The site on this bacterial transferase hexapeptide protein posed a mixed chemical problem: a helix of aliphatic and phenylalanine side chains lay beside loops bearing lysines. A binder had to cover a greasy surface while accommodating positive charge next door.

The target sequence: MQSIVIFIFNLLFRPNVFSSNIAIKTKVGKSSKIDSYTFIDKYTIIGDYTFIGKSTLITKSKIGNYCSIAPDVKIGLGEHDYTRISTSVRFIDHIYEDLTKNDCNIGNDVWIGAGAVILRGVTIGDGAIVGANAVVTKNIPPFSIAVGVPAKIIKYRFPESKIIRIQESNWWNYPPHIAKEIFNEIENEE

The starting minibinder, 89 residues long: MRDLSDAQKEGVVSHLAQTLAMMVDSGKSTKDELVDVVSLQLMIQGKMTMDEPDKSDENDLDGLLQILYENSNPKDKKIVKSVMKKLNQ

This is the structural model for those sequences.
Amino acid sequence: MQSIVIFIFNLLFRPNVFSSNIAIKTKVGKSSKIDSYTFIDKYTIIGDYTFIGKSTLITKSKIGNYCSIAPDVKIGLGEHDYTRISTSVRFIDHIYEDLTKNDCNIGNDVWIGAGAVILRGVTIGDGAIVGANAVVTKNIPPFSIAVGVPAKIIKYRFPESKIIRIQESNWWNYPPHIAKEIFNEIENEE
Amino acid sequence: MRDLSDAQKEGVVSHLAQTLAMMVDSGKSTKDELVDVVSLQLMIQGKMTMDEPDKSDENDLDGLLQILYENSNPKDKKIVKSVMKKLNQ
């Protein structure tokens, strides 16, 4: 019954949301698209111009603008405290709050490849790339490319001076046509 | 919001009133889920917007139901009143 309510809500108020597993209270930014079979809880915030592929799971996370999240990605799933005698939820009074107490933050213009897993307590910096099937256990710096299990940084997308210019432009705060003008300005200064 | 006629809006709101009643009758729906259904009906009727993050809205189901009752057609008022009565048992 709740999925029918979400389906009607999407038809009327969120036409770019193609999954009935996205909570009504989930903030979904302008022109963002969420594909079928994806689950997003009510605590998650999705920025503008972001695409989220099929069958992705997101809990209690902040996701910025212009992100490209591939299918089968898991972001911020619940984490048990392994320092307790038992990891069973049977012994947890406030399951959702306990398992999601650490933050999970994805910046702007982030590309996350298919099948990647992003643990809680992680911040992925603006412009970063996460390889397919990577498991991200630690923060990923802006404009870096991280791959593997556990994910390791293999390179940066640009020289540091160009990264600074791109970051200072805040281009991801603008609609696409203005962002394109900013891209041209950055390229012409080289 | 999509361009719906007043008759189309009324039809969707009536369907959601029946959905709300079934959710309450099942006893399996959370208070949050019931608030979502009532809120959707109010948004379609133009009595509520999507704007506010909020802190106490999950505790305001009774208030939202009263607003829905006051703004429902006679057939739907009967359904909403039955829901309010059942939730107060």
């Amino acid at each position: 019954m709740q999925s029918i309510v979400i389906f009607i809500f999407n038809l009327l108020f969120r036409p770019n949301v193609f999954s009935s597993n996205i909570a009504i209270k989930t903030k979904v930014g302008k022109s963002s698209k969420i594909d079928s079979y994806t689950f997003i809880d009510k605590y998650t915030i999705i920025g503008d111009y972001t695409f989220i592929g099929k069958s992705t799971l997101i809990t209690k996370s902040k996701i910025g603008n212009y992100c490209s999240i591939a299918p089968d990605v898991k972001i911020g799933l619940g984490e048990h405290d392994y320092t307790r005698i038992s990891t069973s939820v049977r012994f947890i009074d406030h399951i959702y709050e306990d398992l999601t107490k650490n933050d999970c933050n994805i910046g702007n213009d982030v590309w996350i490849g298919a099948g990647a897993v992003i643990l809680r307590g992680v911040t992925i910096g603006d412009g970063a790339i996460v390889g397919a099937n990577a498991v991200v256990t630690k923060n990923i710096p802006p404009f870096s490319i991280a791959v593997g299990v556990p994910a390791k940084i293999i390179k940066y997308r640009f020289p540091e001076s160009k990264i600074i210019r791109i970051q200072e432009s805040n281009w991801w705060n603008y609609p696409p046509h203005i962002a394109k003008e900013i891209f041209n300005e950055i390229e012409n200064e080289e | 919001m999509r361009d719906l006629s007043d008759a189309q809006k009324e039809g969707v709101v009536s369907h959601l009133a029946q959905t709300l009643a079934m959710m309450v009758d099942s006893g399996k729906s959370t208070k949050d889920e019931l608030v979502d259904v009532v809120s959707l009906q109010l948004m379609i009727q133009g009595k509520m917007t999507m704007d506010e993050p909020d802190k106490s809205d999950e505790n305001d189901l009774d208030g939202l139901l009263q607003i829905l009752y006051e703004n429902s057609n006679p057939k739907d008022k009967k359904i909403v009143k039955s829901v309010m009565k059942k939730l107060n048992q």

Nothing was tested at the bench, so all structures and changes in binding described here were model predictions. Each variant was compared with the parent sequence, the best design up to that point. Residues belong to the binder unless assigned to the target.

## Variant 1: E33Y

E33Y, in helix 2, was predicted to bind more weakly and was dropped. Glutamate and tyrosine both rested against target Q2, and M50 even gained a contact with target R14, so the contacts did not explain the loss.

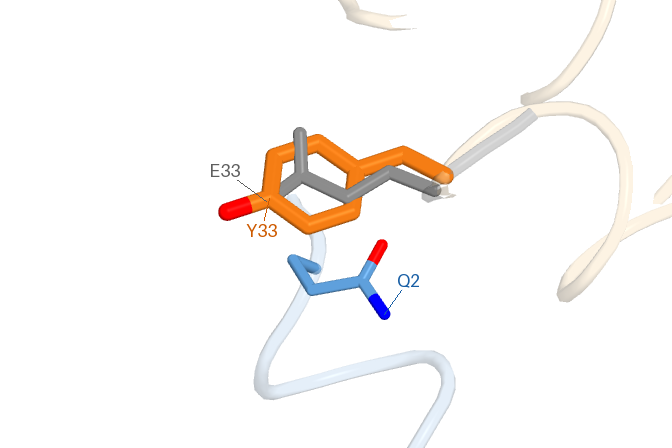
E33Y beside target Q2, with the old side chain in gray, the new one in orange and the target in blue. Only one of the repeated predictions is pictured each time, with dashes for its possible hydrogen bonds; only those that persist from model to model count as bonds in the text.

## Variant 2: P53L

The calculation favored P53L, in helix 3, and this became the parent sequence. Proline had only grazed target K27, whereas leucine packed against target F9, I24 and K25. Its longer, branched side chain probably helped by covering nonpolar surface where the target's helix and loop came together.

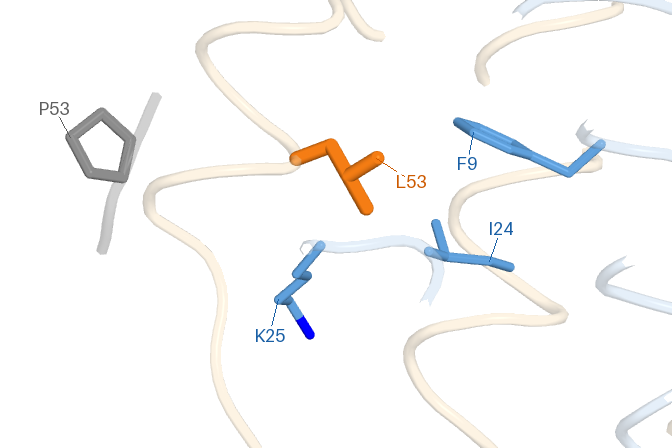
P53L with target F9, I24 and K25, the old binder superimposed on the new pose.

## Variant 3: R2L

R2L, in the N-terminal loop, left predicted binding essentially unchanged and was not kept. Either side chain lay against target L12, suggesting that this contact did not need arginine's charge.

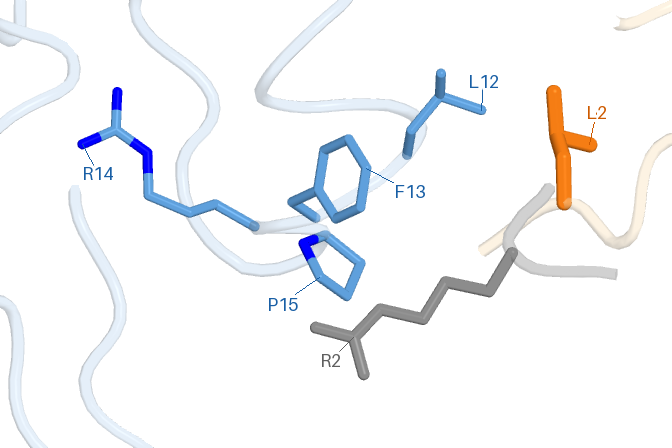
R2L near target L12, F13, R14 and P15.

## Variant 4: L40T and S56A

Pairing L40T in helix 2 with the loop mutation S56A made no appreciable difference to the calculation, and the parent sequence stood. Leucine had spanned target V5, I8, F9 and F13; the smaller threonine reached only F9, and M50 lost target F13. Position 56 skimmed target K25 either way. The contacts left it unclear why the lost packing carried no net penalty.

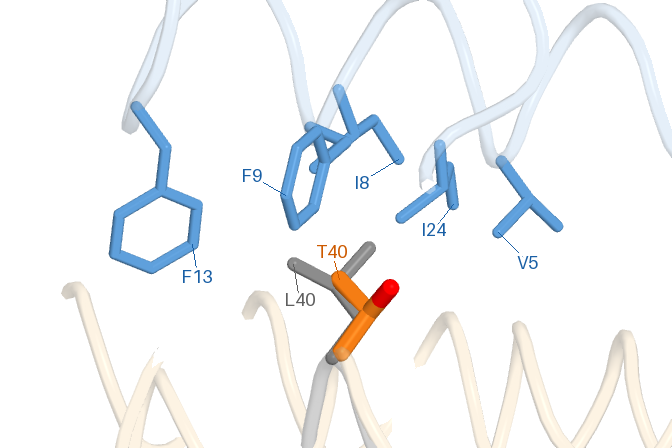
L40T facing target V5, I8, F9 and F13.

## Variant 5: M22Y and D36Y

M22Y in helix 1, together with D36Y in helix 2, was disfavored by the calculation and set aside. Position 22 shifted from target M1 to Q2. Y36 lay against target M1, I24 and K25, but gave up aspartate's hydrogen bond to target Q2 and salt bridge to target K25. Nearby contacts rearranged, and L53 lost target I24. Losing the polar interactions may have mattered, though neither mutation was tested alone.

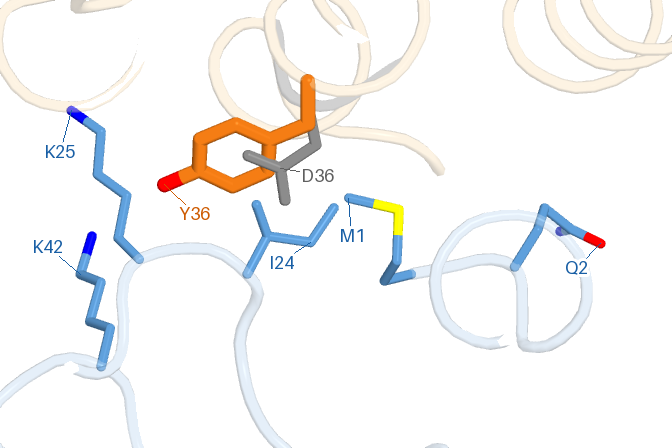
D36Y among target M1, Q2, I24, K25 and K42.

## Variant 6: R2L and D32E

With R2L in the loop and D32E in helix 2, the binder was predicted to bind about as tightly as before, and neither mutation was retained. L2 touched target L11 as well as L12. Aspartate 32 had formed salt bridges with target K25 and K42, while glutamate paired only with K42. Keeping an acid here may have mattered more than its exact reach.

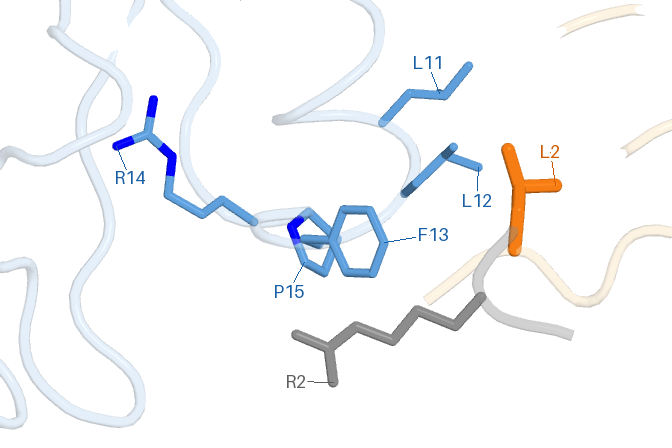
R2L alongside target L11, L12 and F13.

## Variant 7: D32M and D36K

The helix 2 mutations D32M and D36K were strongly disfavored by the calculation and discarded. The binder could not be placed reliably, so no new contacts could be read. In the parent sequence, D32 had paired with target K25 and K42, and D36 with target K25. Removing both acids and adding a positive charge plausibly turned attraction into repulsion.

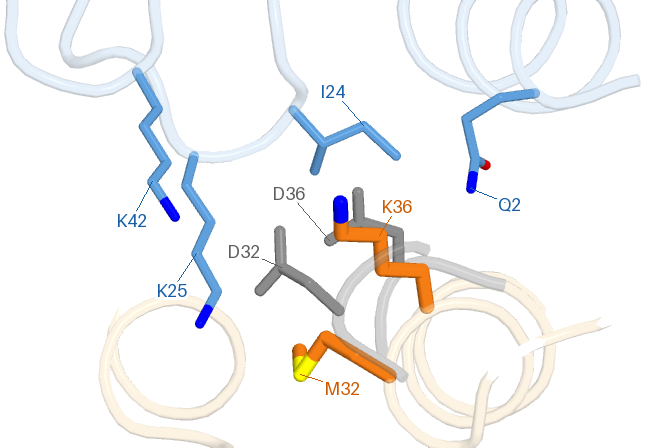
D32M and D36K with target Q2, I24, K25 and K42.

## Variant 8: M1V and D36I

The calculation was indifferent to M1V at the N-terminus combined with D36I in helix 2, and the parent sequence stayed. Position 1 moved from target L12 to F13. I36 packed against target M1 and I24 without aspartate's polar interactions, and D32 lost its bridge to target K42. New packing, including V12 against target I8, may have compensated. An acid at 36 was evidently dispensable in this setting.

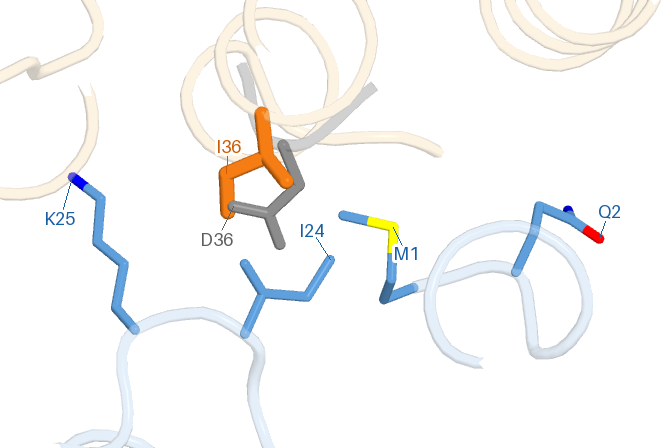
D36I beside target M1, Q2, I24 and K25.

## Variant 9: M1F and L40Y

A variant carrying M1F at the N-terminus and L40Y in helix 2 was predicted to bind far more weakly and was abandoned. The model found no trustworthy arrangement for the complex. M1 had touched target L12, and L40 had sat among target V5, I8, F9 and F13. A bulky ring tipped with a hydroxyl may have fitted that surface poorly, but M1F could not be excluded as a cause.

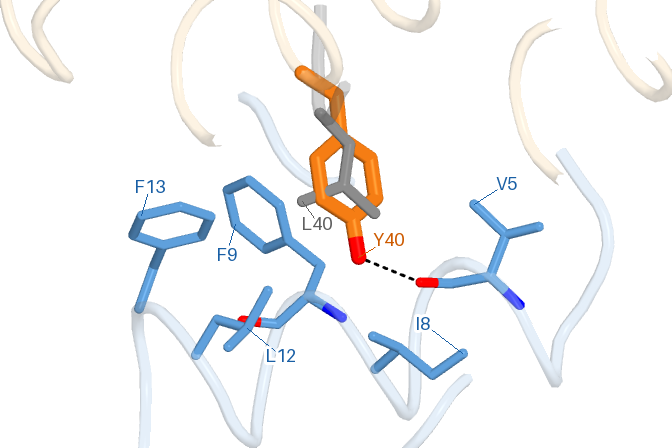
L40Y with target V5, I8, F9, L12 and F13.

## Variant 10: H15F and D54Y

H15F in helix 1 and D54Y in helix 3 gave a binder predicted to bind more tightly, and both entered the parent sequence. Histidine had made no consistent contact, whereas phenylalanine reached target I4 and I8. Aspartate had merely brushed target K25 and K27, while tyrosine packed against them. Lysine has a long hydrocarbon stem that can support an aromatic ring, so either mutation, or both, could have supplied the gain.

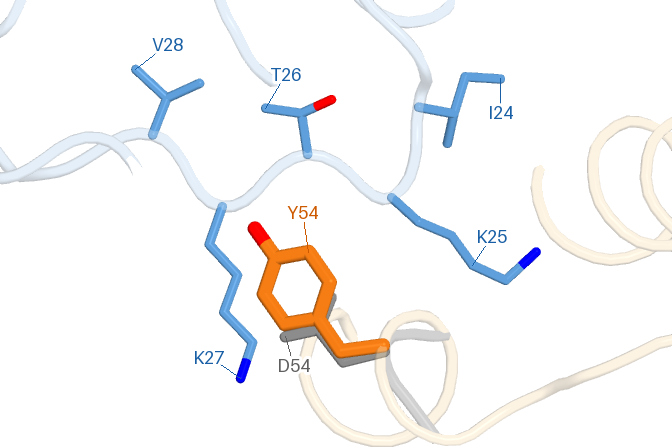
D54Y beside the target loop from I24 to V28.

## Variant 11: Y54F

Y54F, in helix 3, had little effect on predicted binding, so tyrosine stayed. Phenylalanine preserved the packing against target K25 and K27, implying that the hydroxyl contributed little.

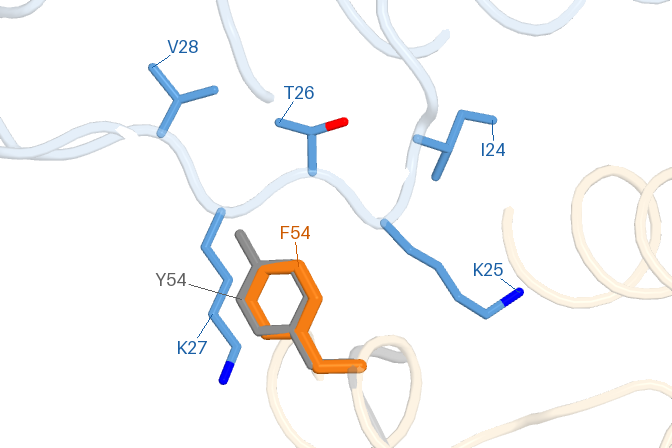
Y54F with target K25, K27 and their loop neighbors.

## Variant 12: V37R and M43R

Weaker binding was predicted for V37R with M43R, both in helix 2, and the pair was rejected. R37 still touched target V5, but R43 held only target F13, losing methionine's contact with F9. L53 also lost target I24 and K25, and D32 its bridge to target K25. Placing charged groups against the hydrophobic helix was a likely cost, since they would have had to shed water.

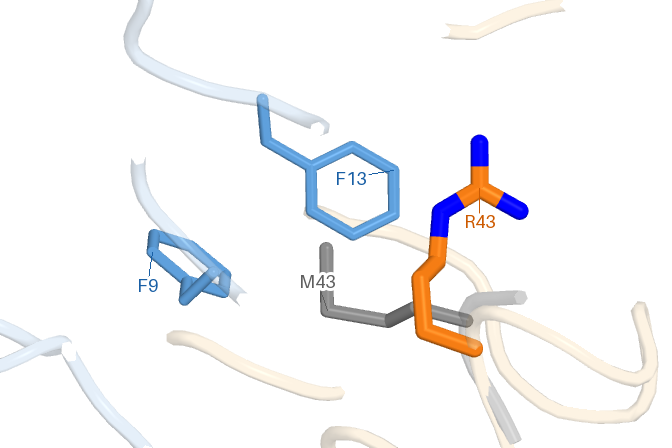
M43R facing target F9 and F13.

## Variant 13: L40F and Y54W

L40F in helix 2 plus Y54W in helix 3 came out level with the parent sequence in the calculation and was not adopted. F40 added target L12 to leucine's contacts, and W54 stayed against target K25 and K27. Elsewhere, L53 gained a backbone hydrogen bond to target K25, while M22 and M23 lost target M1. Such gains and losses may have canceled.

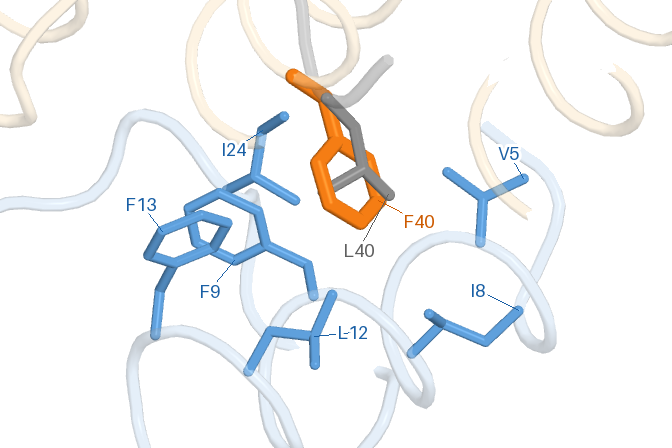
L40F among target V5, I8, F9, L12 and F13.

## Variant 14: M22Y and D32K

The calculation disfavored M22Y in helix 1 combined with D32K in helix 2, and neither was carried forward. Y22 kept methionine's contact with target M1. K32 replaced aspartate's salt bridges with a positive charge near target K42, and D36 lost its bridge to target K25, although S56 gained hydrogen bonds to that lysine. Repulsion was the likeliest explanation, but M22Y had also appeared in an earlier disfavored pair.

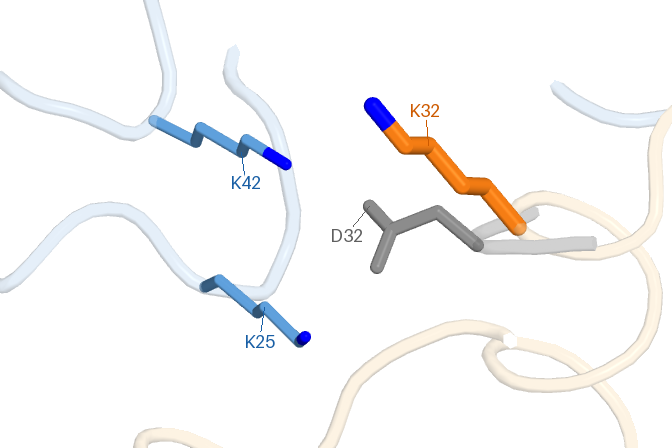
D32K near target K25 and K42.

## Variant 15: L40E and S56N

Predicted binding held steady with L40E in helix 2 and S56N in the loop, leaving the parent sequence in place. Of leucine's partners, glutamate kept only target F9, to whose backbone it also formed a hydrogen bond. Position 56 remained marginal to target K25, and D36 lost its hydrogen bond to target Q2. The contacts did not readily explain this tolerance for an acid on a greasy surface.

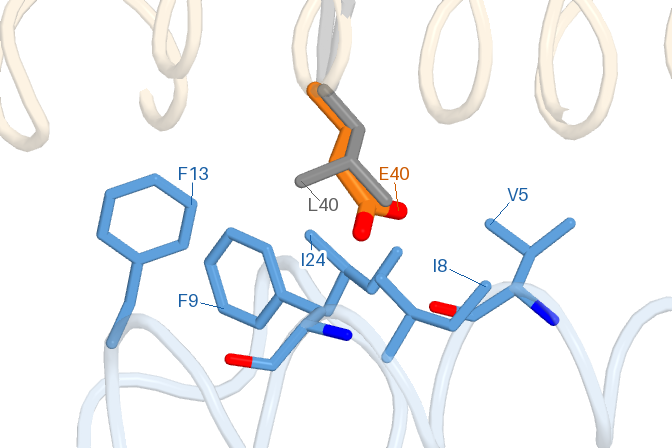
L40E with target V5, I8, F9 and F13.

## Variant 16: M23Y

M23Y, in helix 1, was neither favored nor disfavored by the calculation, and methionine remained. Tyrosine kept the packing against target M1, hydrogen-bonded to its backbone and reached target V5. The extra contacts brought no evident benefit, perhaps because the new hydrogen bond only replaced one to water.

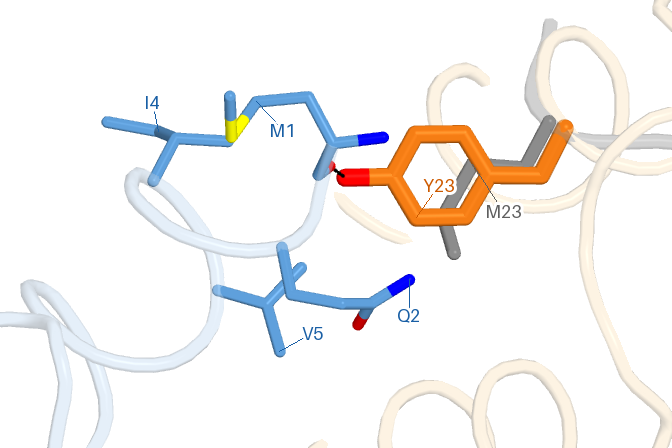
M23Y beside target M1, Q2, I4 and V5.

## Variant 17: L53Y

L53Y, in helix 3, was predicted to bind more weakly, so leucine was kept. Tyrosine retained target I24 and K25 but lost F9. Although S56 gained hydrogen bonds to target K25, D32 and D36 lost their salt bridges to it. The ring apparently suited this junction less well than leucine and disturbed the neighboring charge pairs.

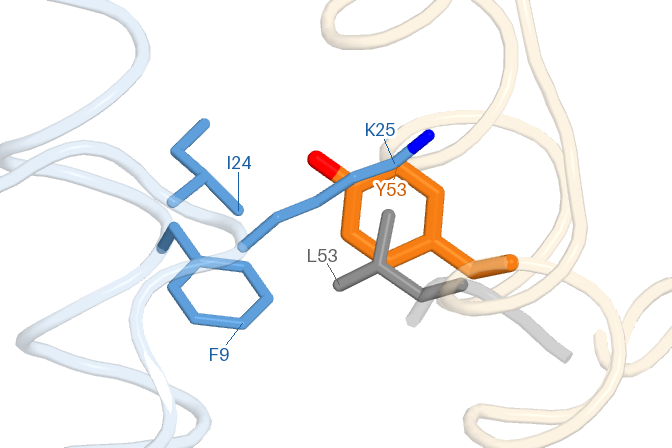
L53Y with target F9, I24 and K25.

## What the predictions favored

The best design was variant 10, which carried P53L, H15F and D54Y and was predicted to bind far more tightly than the starting binder, with a confidently modeled interface.

Its sequence: MRDLSDAQKEGVVSFLAQTLAMMVDSGKSTKDELVDVVSLQLMIQGKMTMDELYKSDENDLDGLLQILYENSNPKDKKIVKSVMKKLNQ

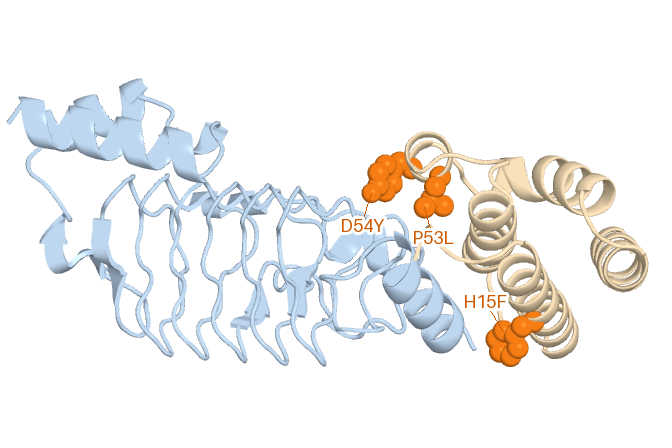
The final complex, with the target in pale blue, the binder in pale orange and the side chains from H15F, P53L and D54Y as orange spheres.

The predictions favored a broad nonpolar face against the target's helix, supplied by L4, F15, V37, L40, M43, I44 and M50. The clearest single preference was at 53, where leucine linked target F9 to I24 and K25 and outperformed both proline and tyrosine. Aromatic rings at 15 and 54 were favored as a pair, with phenylalanine serving as well as tyrosine at 54. Opposite target K25 and K42, the calculation supported keeping an acid at 32, while aspartate at 36 could give way to isoleucine in one combination.

The things to avoid, all inferred from paired mutations, were positive charge at 32 or 36, arginines at 37 and 43, and possibly tyrosine at 22, 36 or 40. Position 40 was otherwise surprisingly tolerant for so central a residue, and the changes tried at 2, 23 and 56 offered no predicted gain.